# A helical minibinder against a penicillin-binding C-terminal domain protein

The target is a penicillin-binding C-terminal domain-containing protein from Actinomycetota, and the sequence used may be a single domain of it.

Target sequence: MFPLPGDTVVRQTAIEIDLPVGYELDLFVDGIRIPAAEIGVTEATGVRIWQPGPFSLFAAWTPGDHSVEISWERIGGGAVDRGEFRWTFRVV

Starting minibinder, 93 residues: SERELRRKVDRAFEILLEAVRKSLKKNISKEAKEEYGIIEYRLKLIQKLYKEGELSPKNAARLLKPIYDIIKEVADEFNDDEAKEIAERYLDN

In silico complex, binder last:
Amino acid sequence: MFPLPGDTVVRQTAIEIDLPVGYELDLFVDGIRIPAAEIGVTEATGVRIWQPGPFSLFAAWTPGDHSVEISWERIGGGAVDRGEFRWTFRVV
Amino acid sequence: SERELRRKVDRAFEILLEAVRKSLKKNISKEAKEEYGIIEYRLKLIQKLYKEGELSPKNAARLLKPIYDIIKEVADEFNDDEAKEIAERYLDN
Repeated sequence: MFPLPGDTVVRQTAIEIDLPVGYELDLFVDGIRIPAAEIGVTEATGVRIWQPGPFSLFAAWTPGDHSVEISWERIGGGAVDRGEFRWTFRVV
Repeated sequence: SERELRRKVDRAFEILLEAVRKSLKKNISKEAKEEYGIIEYRLKLIQKLYKEGELSPKNAARLLKPIYDIIKEVADEFNDDEAKEIAERYLDN
């Protein structure tokens, strides 16, 4: 997971979520759901990556505090294989 | 009220899309086409999600504000007085 809770990072930062393939991810940034199409997946590891950019809902990180919320569920695994986590980080 | 916010959001889409689309119809540089094209793409994405109920009016408004700033910056960069004038109607909305 990157940024870590309470981290201070630069404006080029991407959010990275360590999650195996076979899990469905919902990502919220500043209370806004990120479309799944914007979330990249590293084929070898299943790490999900997202950042603002030209083809994103968010053009750039603004300086200051940002909130992240994730929820995950194993595809076909039912309610017992799920979780959620919320944190904040700061951009300079 | 939410009804008033929806009206403002609908109008903001109209204003910002008009500014960008009018510029794209002109004989402008390749660089300007690329910049305005990216802005149009983002506006269409936000509008699609908003119309589909995936974005609340409040969240759509929050995403549109930076787009106004970006249009103004691009219009200044390329001396596009018409786009700037149209986009500034957003401030009166």

The site consists mainly of two target loops. One, from Gly53 to Ala59, offers backbone hydrogen-bonding groups and the nonpolar side chains of Pro54, Phe55, Leu57 and Phe58. The other presents Ile32 between the charged Asp30 and Arg33. Binder helix 2 lies along the first loop, and helix 3 reaches both.

Nothing here is measured in a laboratory: the structures and the effects of mutations are all computed predictions. Each trial modifies the best design so far, called the working design, and is compared with it. Residues belong to the binder unless marked as the target's.

## Helix 2 and the loop that follows it

Trial 1 changes Tyr41 to Phe, Leu45 to Glu, Leu49 to Phe and Glu54 to Asp, and is predicted to weaken binding greatly. In the working design both leucines rest on target Leu57, Tyr41 lies against target Phe55, and Glu54 forms a salt bridge with target Arg33. The variant cannot be placed reliably, so its contacts are unknown. A carboxylate beside a nonpolar leucine is one likely cost.

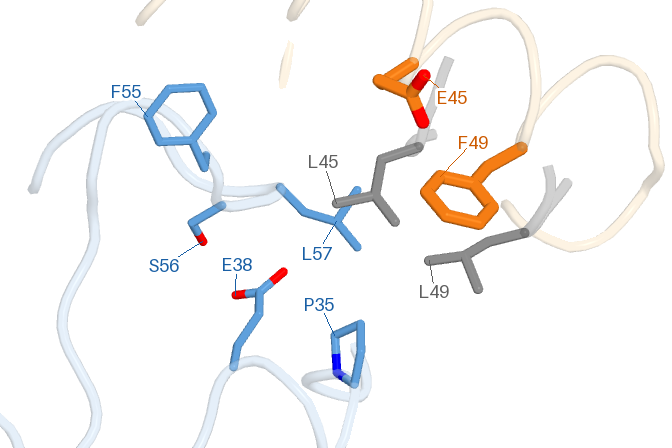
Leu49 to Phe and Leu45 to Glu, with old side chains gray, new ones orange and target residues, including Pro35, Phe55 and Leu57, blue. The close-ups each come from a single predicted structure, whose polar contacts are dashed; a bond that most other predictions lack is treated as absent in the text.

Trial 2, with Tyr41 to Leu, Leu55 to Ile and Asn59 to Leu, scores far below the working design. Asn59 originally sits against target Ile32, which loop residue Leu55 only grazes. Leucine might seem a good partner for isoleucine, but no dependable complex emerges, and the loss of the ring facing target Phe55 could mask any benefit.

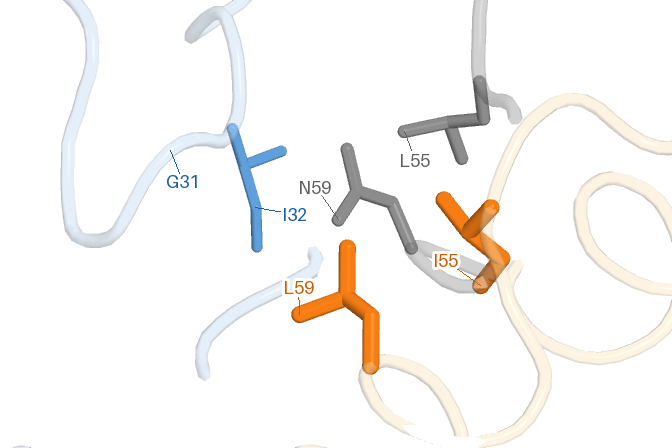
Asn59 to Leu and Leu55 to Ile near target Gly31 and Ile32.

Trial 3 combines Ile38 to Val, Arg42 to Met, Ile46 to Val and Leu55 to Phe, and predicted affinity is much lower. Ile38 normally covers target Pro54 and Phe55, Ile46 brushes target Leu57, and Arg42 hydrogen-bonds to the backbone of target Gly53, Pro54 and Ser56. Methionine is long but cannot donate those bonds, which may help explain why the binding mode becomes uncertain.

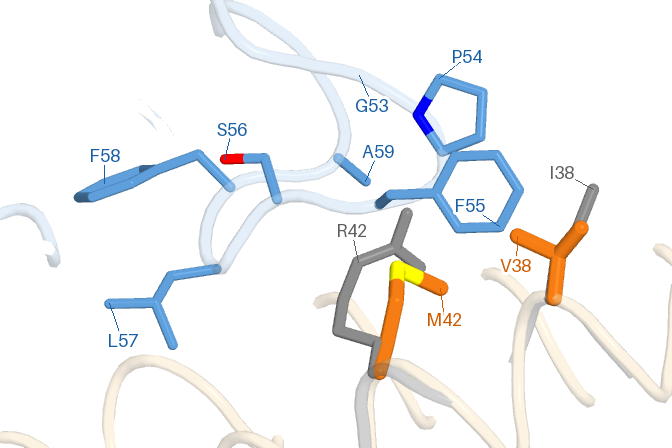
Arg42 to Met and Ile38 to Val, overlaid on the earlier pose beside target Gly53 to Ala59.

In trial 4, Tyr41 to Val, Glu54 to Asn and Ile70 to Val are together predicted to be strongly deleterious. Valine has far less reach than tyrosine toward target Phe55, and neutral asparagine cannot form a salt bridge with target Arg33. Ile70 only skims target Ala59 to begin with. With no trustworthy placement for the variant, these effects cannot be separated.

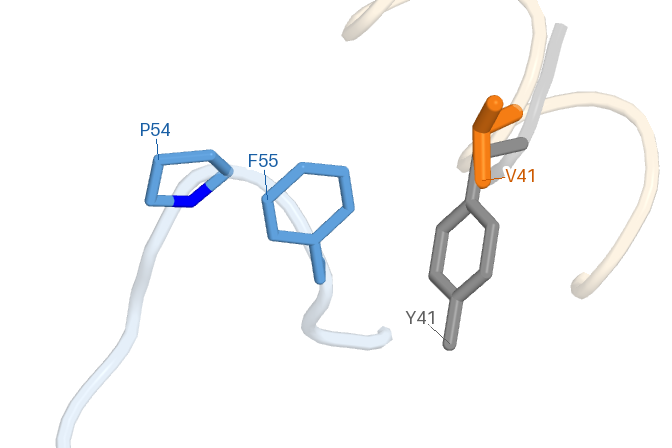
Tyr41 to Val near target Pro54 and Phe55.

## Helix 3 and the surrounding surface

Trial 5 introduces Ile38 to Thr, Leu55 to Asp and Arg62 to His, giving what is expected to be a much weaker binder. Arg62, on helix 3, ordinarily donates a hydrogen bond to the backbone of target Asp30, and histidine may be too short to do so. The other mutations put polar groups near target Phe55 and Ile32. The new contacts are unresolved.

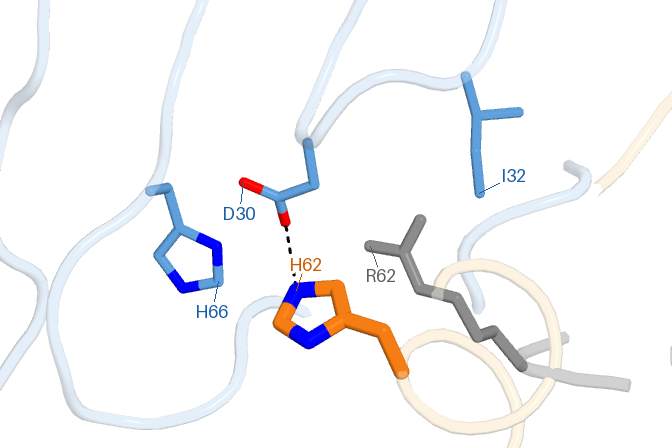
Arg62 to His near target Asp30, Ile32 and His66.

Trial 6 makes Gln47 to Arg, Lys72 to Val, Tyr90 to Phe and Asp92 to Asn, and is predicted to be about neutral. These positions on helices 2, 3 and 4 have no lasting contact with the target before or after, which probably explains why even changes of charge are tolerated. The mutations are not kept.

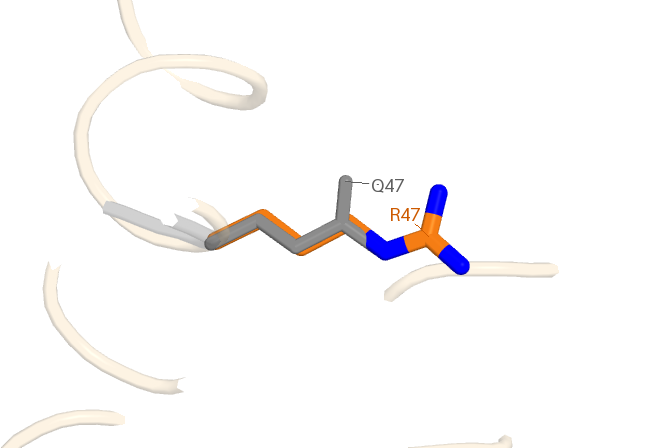
Gln47 to Arg, with no target residue close enough to draw.

## The patch around target Leu57

Trial 7, with Tyr41 to Phe, Glu54 to Leu and Leu63 to Pro, is predicted to weaken binding sharply. Leu63 spans the two target loops, touching Ile32, Leu57 and Phe58. Proline offers less reach and lacks the amide hydrogen a helix uses, so it could disturb both this packing and helix 3. The charge facing target Arg33 also goes, and no credible docking remains.

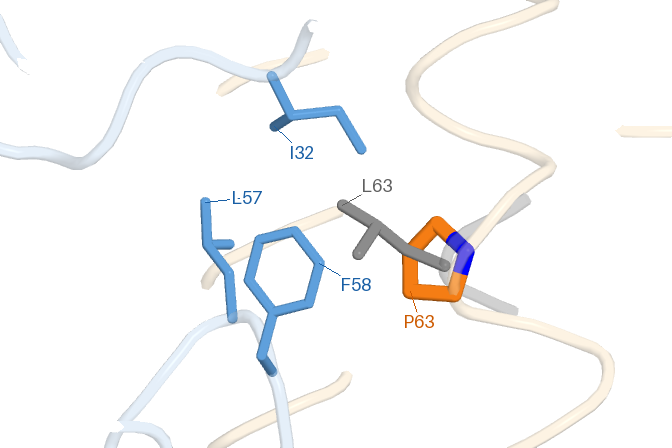
Leu63 to Pro, overlaid on the earlier pose beside target Ile32, Leu57 and Phe58.

Trial 8 changes Arg42 to Gly, Leu45 to Ile, Leu49 to Ile and Glu54 to Ile, and scores far below the working design. Glycine removes the side chain that grips the target backbone around Pro54, and it is a poor helix former. Isoleucine branches closer to the backbone than leucine and may fit target Leu57 differently, though the variant's position is too uncertain to tell.

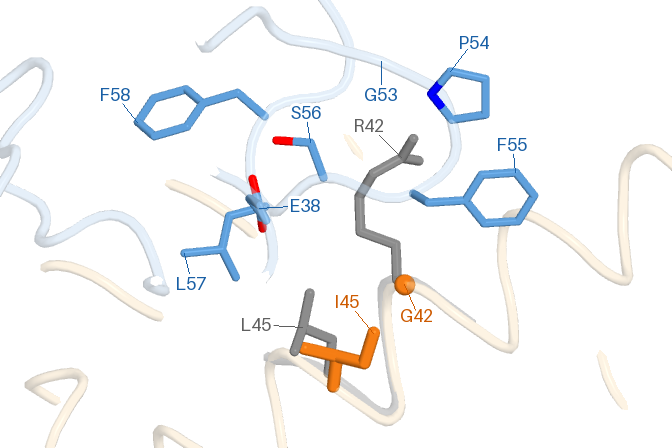
Arg42 to Gly and Leu45 to Ile, overlaid on the earlier pose beside target Glu38 and Gly53 to Phe58.

With Tyr41 to Gln, Arg62 to Lys and Leu63 to Ala, trial 9 has much lower predicted affinity. No clear binding mode survives. Alanine would probably leave a gap where Leu63 meets target Ile32, Leu57 and Phe58, while glutamine offers target Phe55 no ring and lysine may miss the backbone of target Asp30.

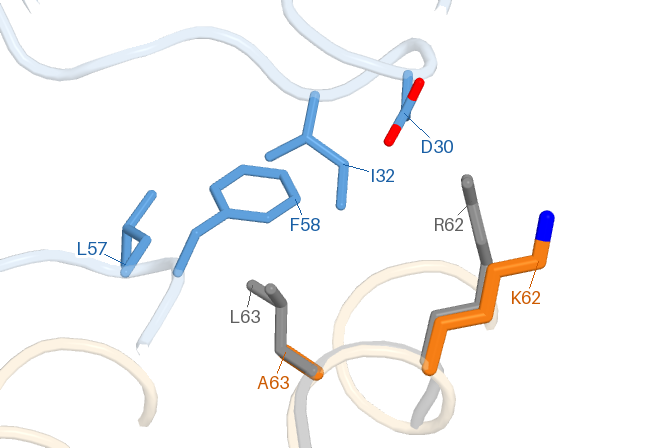
Leu63 to Ala and Arg62 to Lys, overlaid on the earlier pose beside target Asp30, Ile32, Leu57 and Phe58.

Trial 10 brings together Arg42 to Glu, Leu55 to Phe, Arg62 to Gln and Leu63 to Gln, a set predicted to be highly deleterious. Both arginines that bond to the target backbone are replaced, one by a carboxylate unable to donate to carbonyls. A polar amide also takes the place of leucine at the nonpolar patch. Any of these might account for the lack of a well-defined complex.

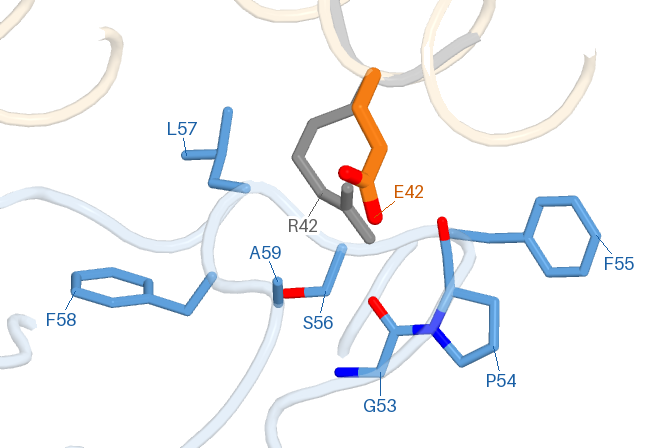
Arg42 to Glu, overlaid on the earlier pose beside target Gly53 to Ala59.

The trial 11 variant, with Tyr41 to Phe, Leu49 to Ala and Leu63 to Met, is expected to be a far weaker binder. Both original leucines meet target Leu57, and their replacements are respectively smaller and more flexible. All the new side chains are nonpolar, yet the binder finds no settled position, suggesting that shape, or perhaps the tyrosine hydroxyl, matters as well as hydrophobicity.

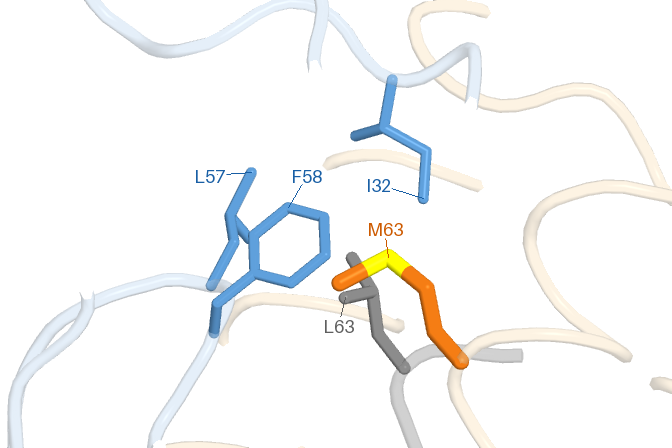
Leu63 to Met near target Ile32, Leu57 and Phe58.

In trial 12, Leu45 to Val, Glu54 to Asn and Arg62 to Ala are predicted to weaken binding severely. Each shortens a contacting side chain, with target Leu57, Arg33 and Asp30 as the respective partners. The new geometry is undetermined, but packing, a salt bridge and a hydrogen bond plausibly suffer together.

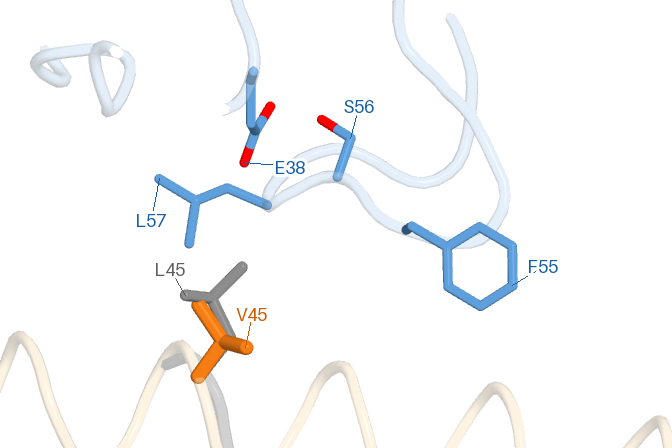
Leu45 to Val, overlaid on the earlier pose beside target Glu38, Phe55, Ser56 and Leu57.

## The edge at target Pro54 and the supporting scaffold

Trial 13 makes Ile38 to Arg, Tyr41 to Leu, Leu49 to Phe and Leu55 to Phe, and scores far below the working design. A long, charged side chain replaces the one covering target Pro54 and Phe55, and the neighbouring aromatic ring is lost. The phenylalanines could also crowd target Leu57 and Ile32, although there is no reliable complex to confirm this.

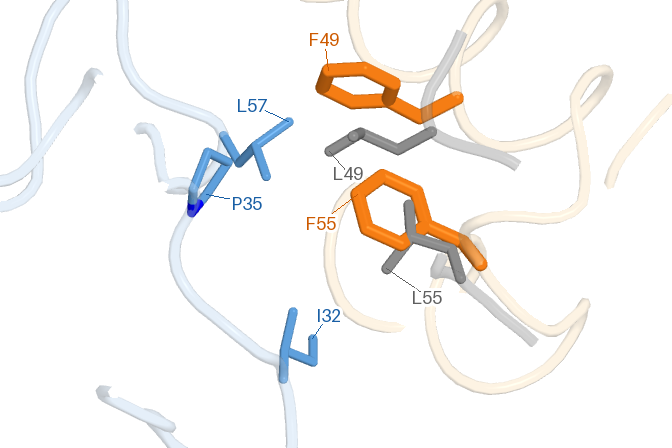
Leu49 to Phe and Leu55 to Phe near target Ile32, Pro35 and Leu57.

Trial 14 changes Ser29 to Pro, Ile38 to Pro, Gln47 to Arg and Asn79 to Asp, and is predicted to strengthen binding. All four mutations enter the working design. Only position 38 touches the target: proline keeps the contacts with target Pro54 and Phe55, and nearby Arg42 gains packing against that same Pro54. The compact proline ring may suit these two target rings, but the loop mutations at 29 and 79 could also contribute through the fold.

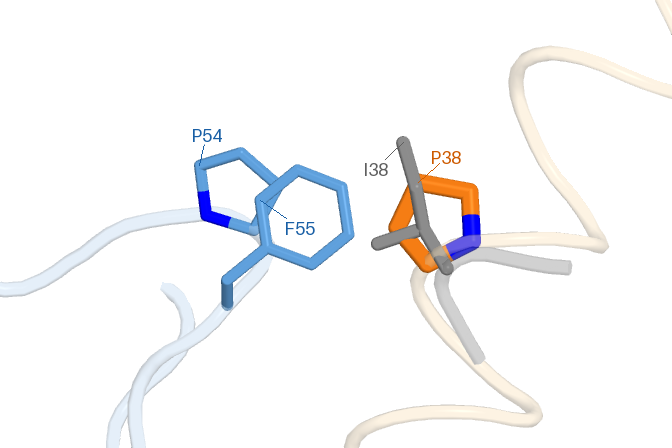
Ile38 to Pro near target Pro54 and Phe55.

Trial 15 combines Ile28 to Leu, Lys44 to Asn and Ile67 to Ala, and predicted affinity is much higher. All three are carried forward. They lie in a loop, helix 2 and helix 3 respectively, and none holds a steady target contact before or after. Arg42 even loses its new packing on target Pro54. The contacts do not explain the gain, though a shift in how the helices sit together is possible.

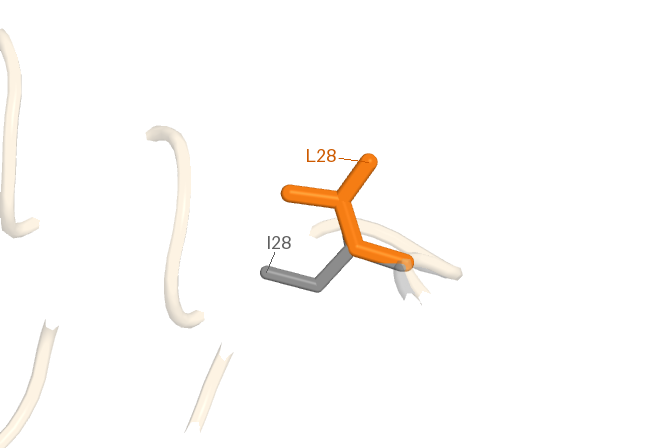
Ile28 to Leu, with no target residue close enough to draw.

## The helix 2 face opposite target Phe55

Trial 16, with Tyr41 to Leu, Arg42 to His, Glu54 to Trp and Asn59 to Tyr, is predicted to be strongly deleterious. In the working design, Arg42 now bonds to the backbone of target Pro54 and Ser56 and lies against target Leu57 and Ala59, while Glu54 scarcely reaches target Arg33. Histidine is unlikely to match the arginine's span, and tyrosine may be too bulky beside target Ile32. The variant has no convincing placement.

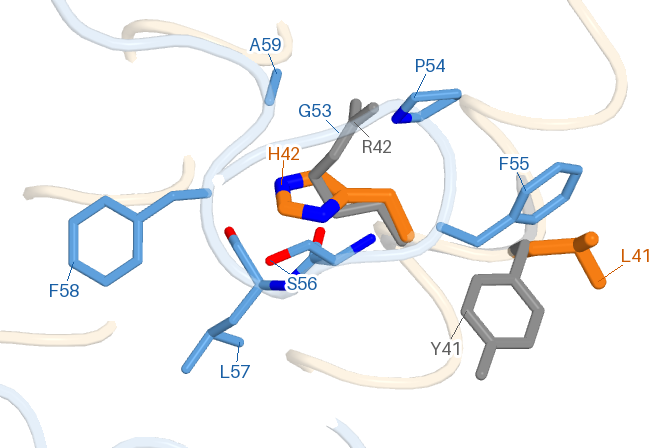
Arg42 to His and Tyr41 to Leu, overlaid on the earlier pose beside target Gly53 to Ala59.

Trial 17 makes Pro38 to Ile, Ala67 to Val, Lys72 to Val and Glu73 to Ala, and scores below the working design. Isoleucine still meets target Pro54 and Phe55, and the helix 3 positions remain without steady contacts, but Arg42 loses its packing on target Leu57. This fits a preference for proline at 38 or a small residue at 67 without establishing either.

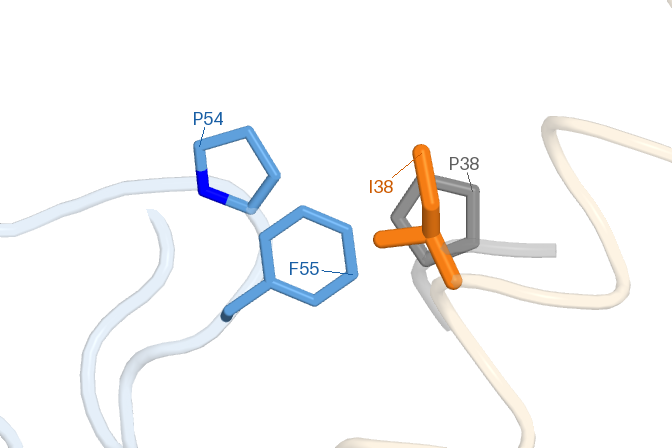
Pro38 to Ile near target Pro54 and Phe55.

Trial 18 introduces Tyr41 to Asp, Arg42 to Lys, Asn59 to Gln and Ile70 to Leu, and the result is expected to be a much weaker binder. Its contacts cannot be assigned. Lysine keeps the charge but lacks the flat guanidinium group that can address several backbone carbonyls, and aspartate is a poor partner for target Phe55. The changes near target Ile32 and Ala59 are chemically milder.

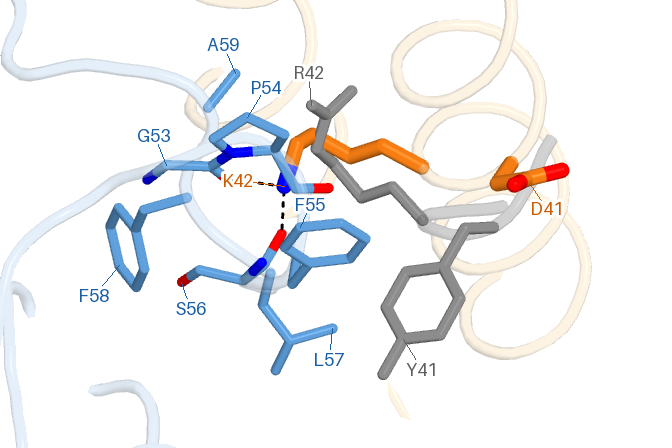
Arg42 to Lys and Tyr41 to Asp near target Gly53 to Ala59.

In trial 19, Tyr41 to Glu, Glu52 to Gly, Arg62 to Lys and Glu88 to Lys are predicted to weaken binding greatly. Glu41 still touches target Phe55, but Lys62 fails to keep the hydrogen bond to target Asp30, and positions 52 and 88 make no stable contact in either design. The lost bond and the exchange of an aromatic ring for a charge are both plausible causes.

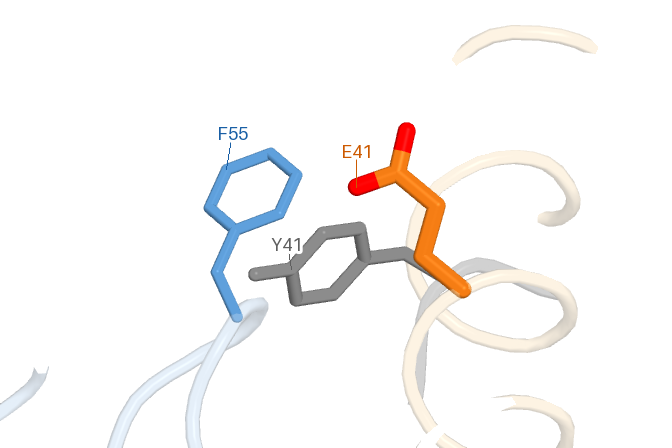
Tyr41 to Glu near target Phe55.

## The whole interface

The best design is the one from trial 15, with predicted affinity far above that of the start. It carries Ile28 to Leu, Ser29 to Pro, Ile38 to Pro, Lys44 to Asn, Gln47 to Arg, Ile67 to Ala and Asn79 to Asp.

Final sequence: SERELRRKVDRAFEILLEAVRKSLKKNLPKEAKEEYGPIEYRLNLIRKLYKEGELSPKNAARLLKPAYDIIKEVADEFDDDEAKEIAERYLDN

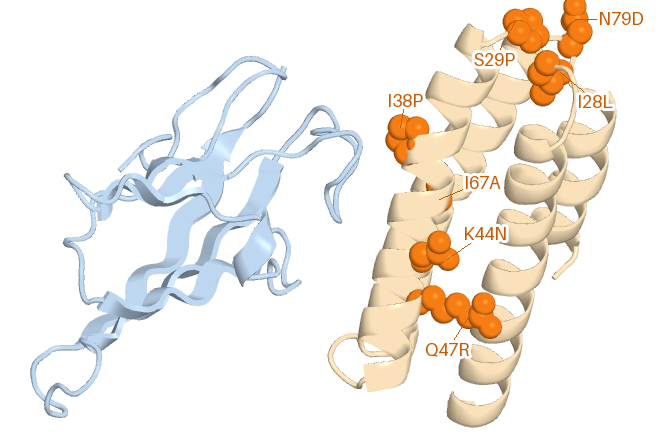
The final complex, with the target pale blue, the binder pale orange and side chains that differ from the start shown as orange spheres.

The predictions favor a closely fitted nonpolar face: Pro38 and aromatic Tyr41 at the target's Pro54 and Phe55 edge, Leu45 and Leu49 on target Leu57, and Leu63 spanning target Ile32, Leu57 and Phe58. They also favor keeping Asn59 beside target Ile32, and Arg42 and Arg62 as hydrogen-bond donors to the backbones of the two target loops.

Because every trial changes several residues, these individual preferences are inferences. The predictions disfavor combinations that replace either arginine, alter Tyr41, or shrink, reshape or add polarity to the contacting leucines. The predicted gains come with that core intact and with changes confined to position 38 and the scaffold behind the interface.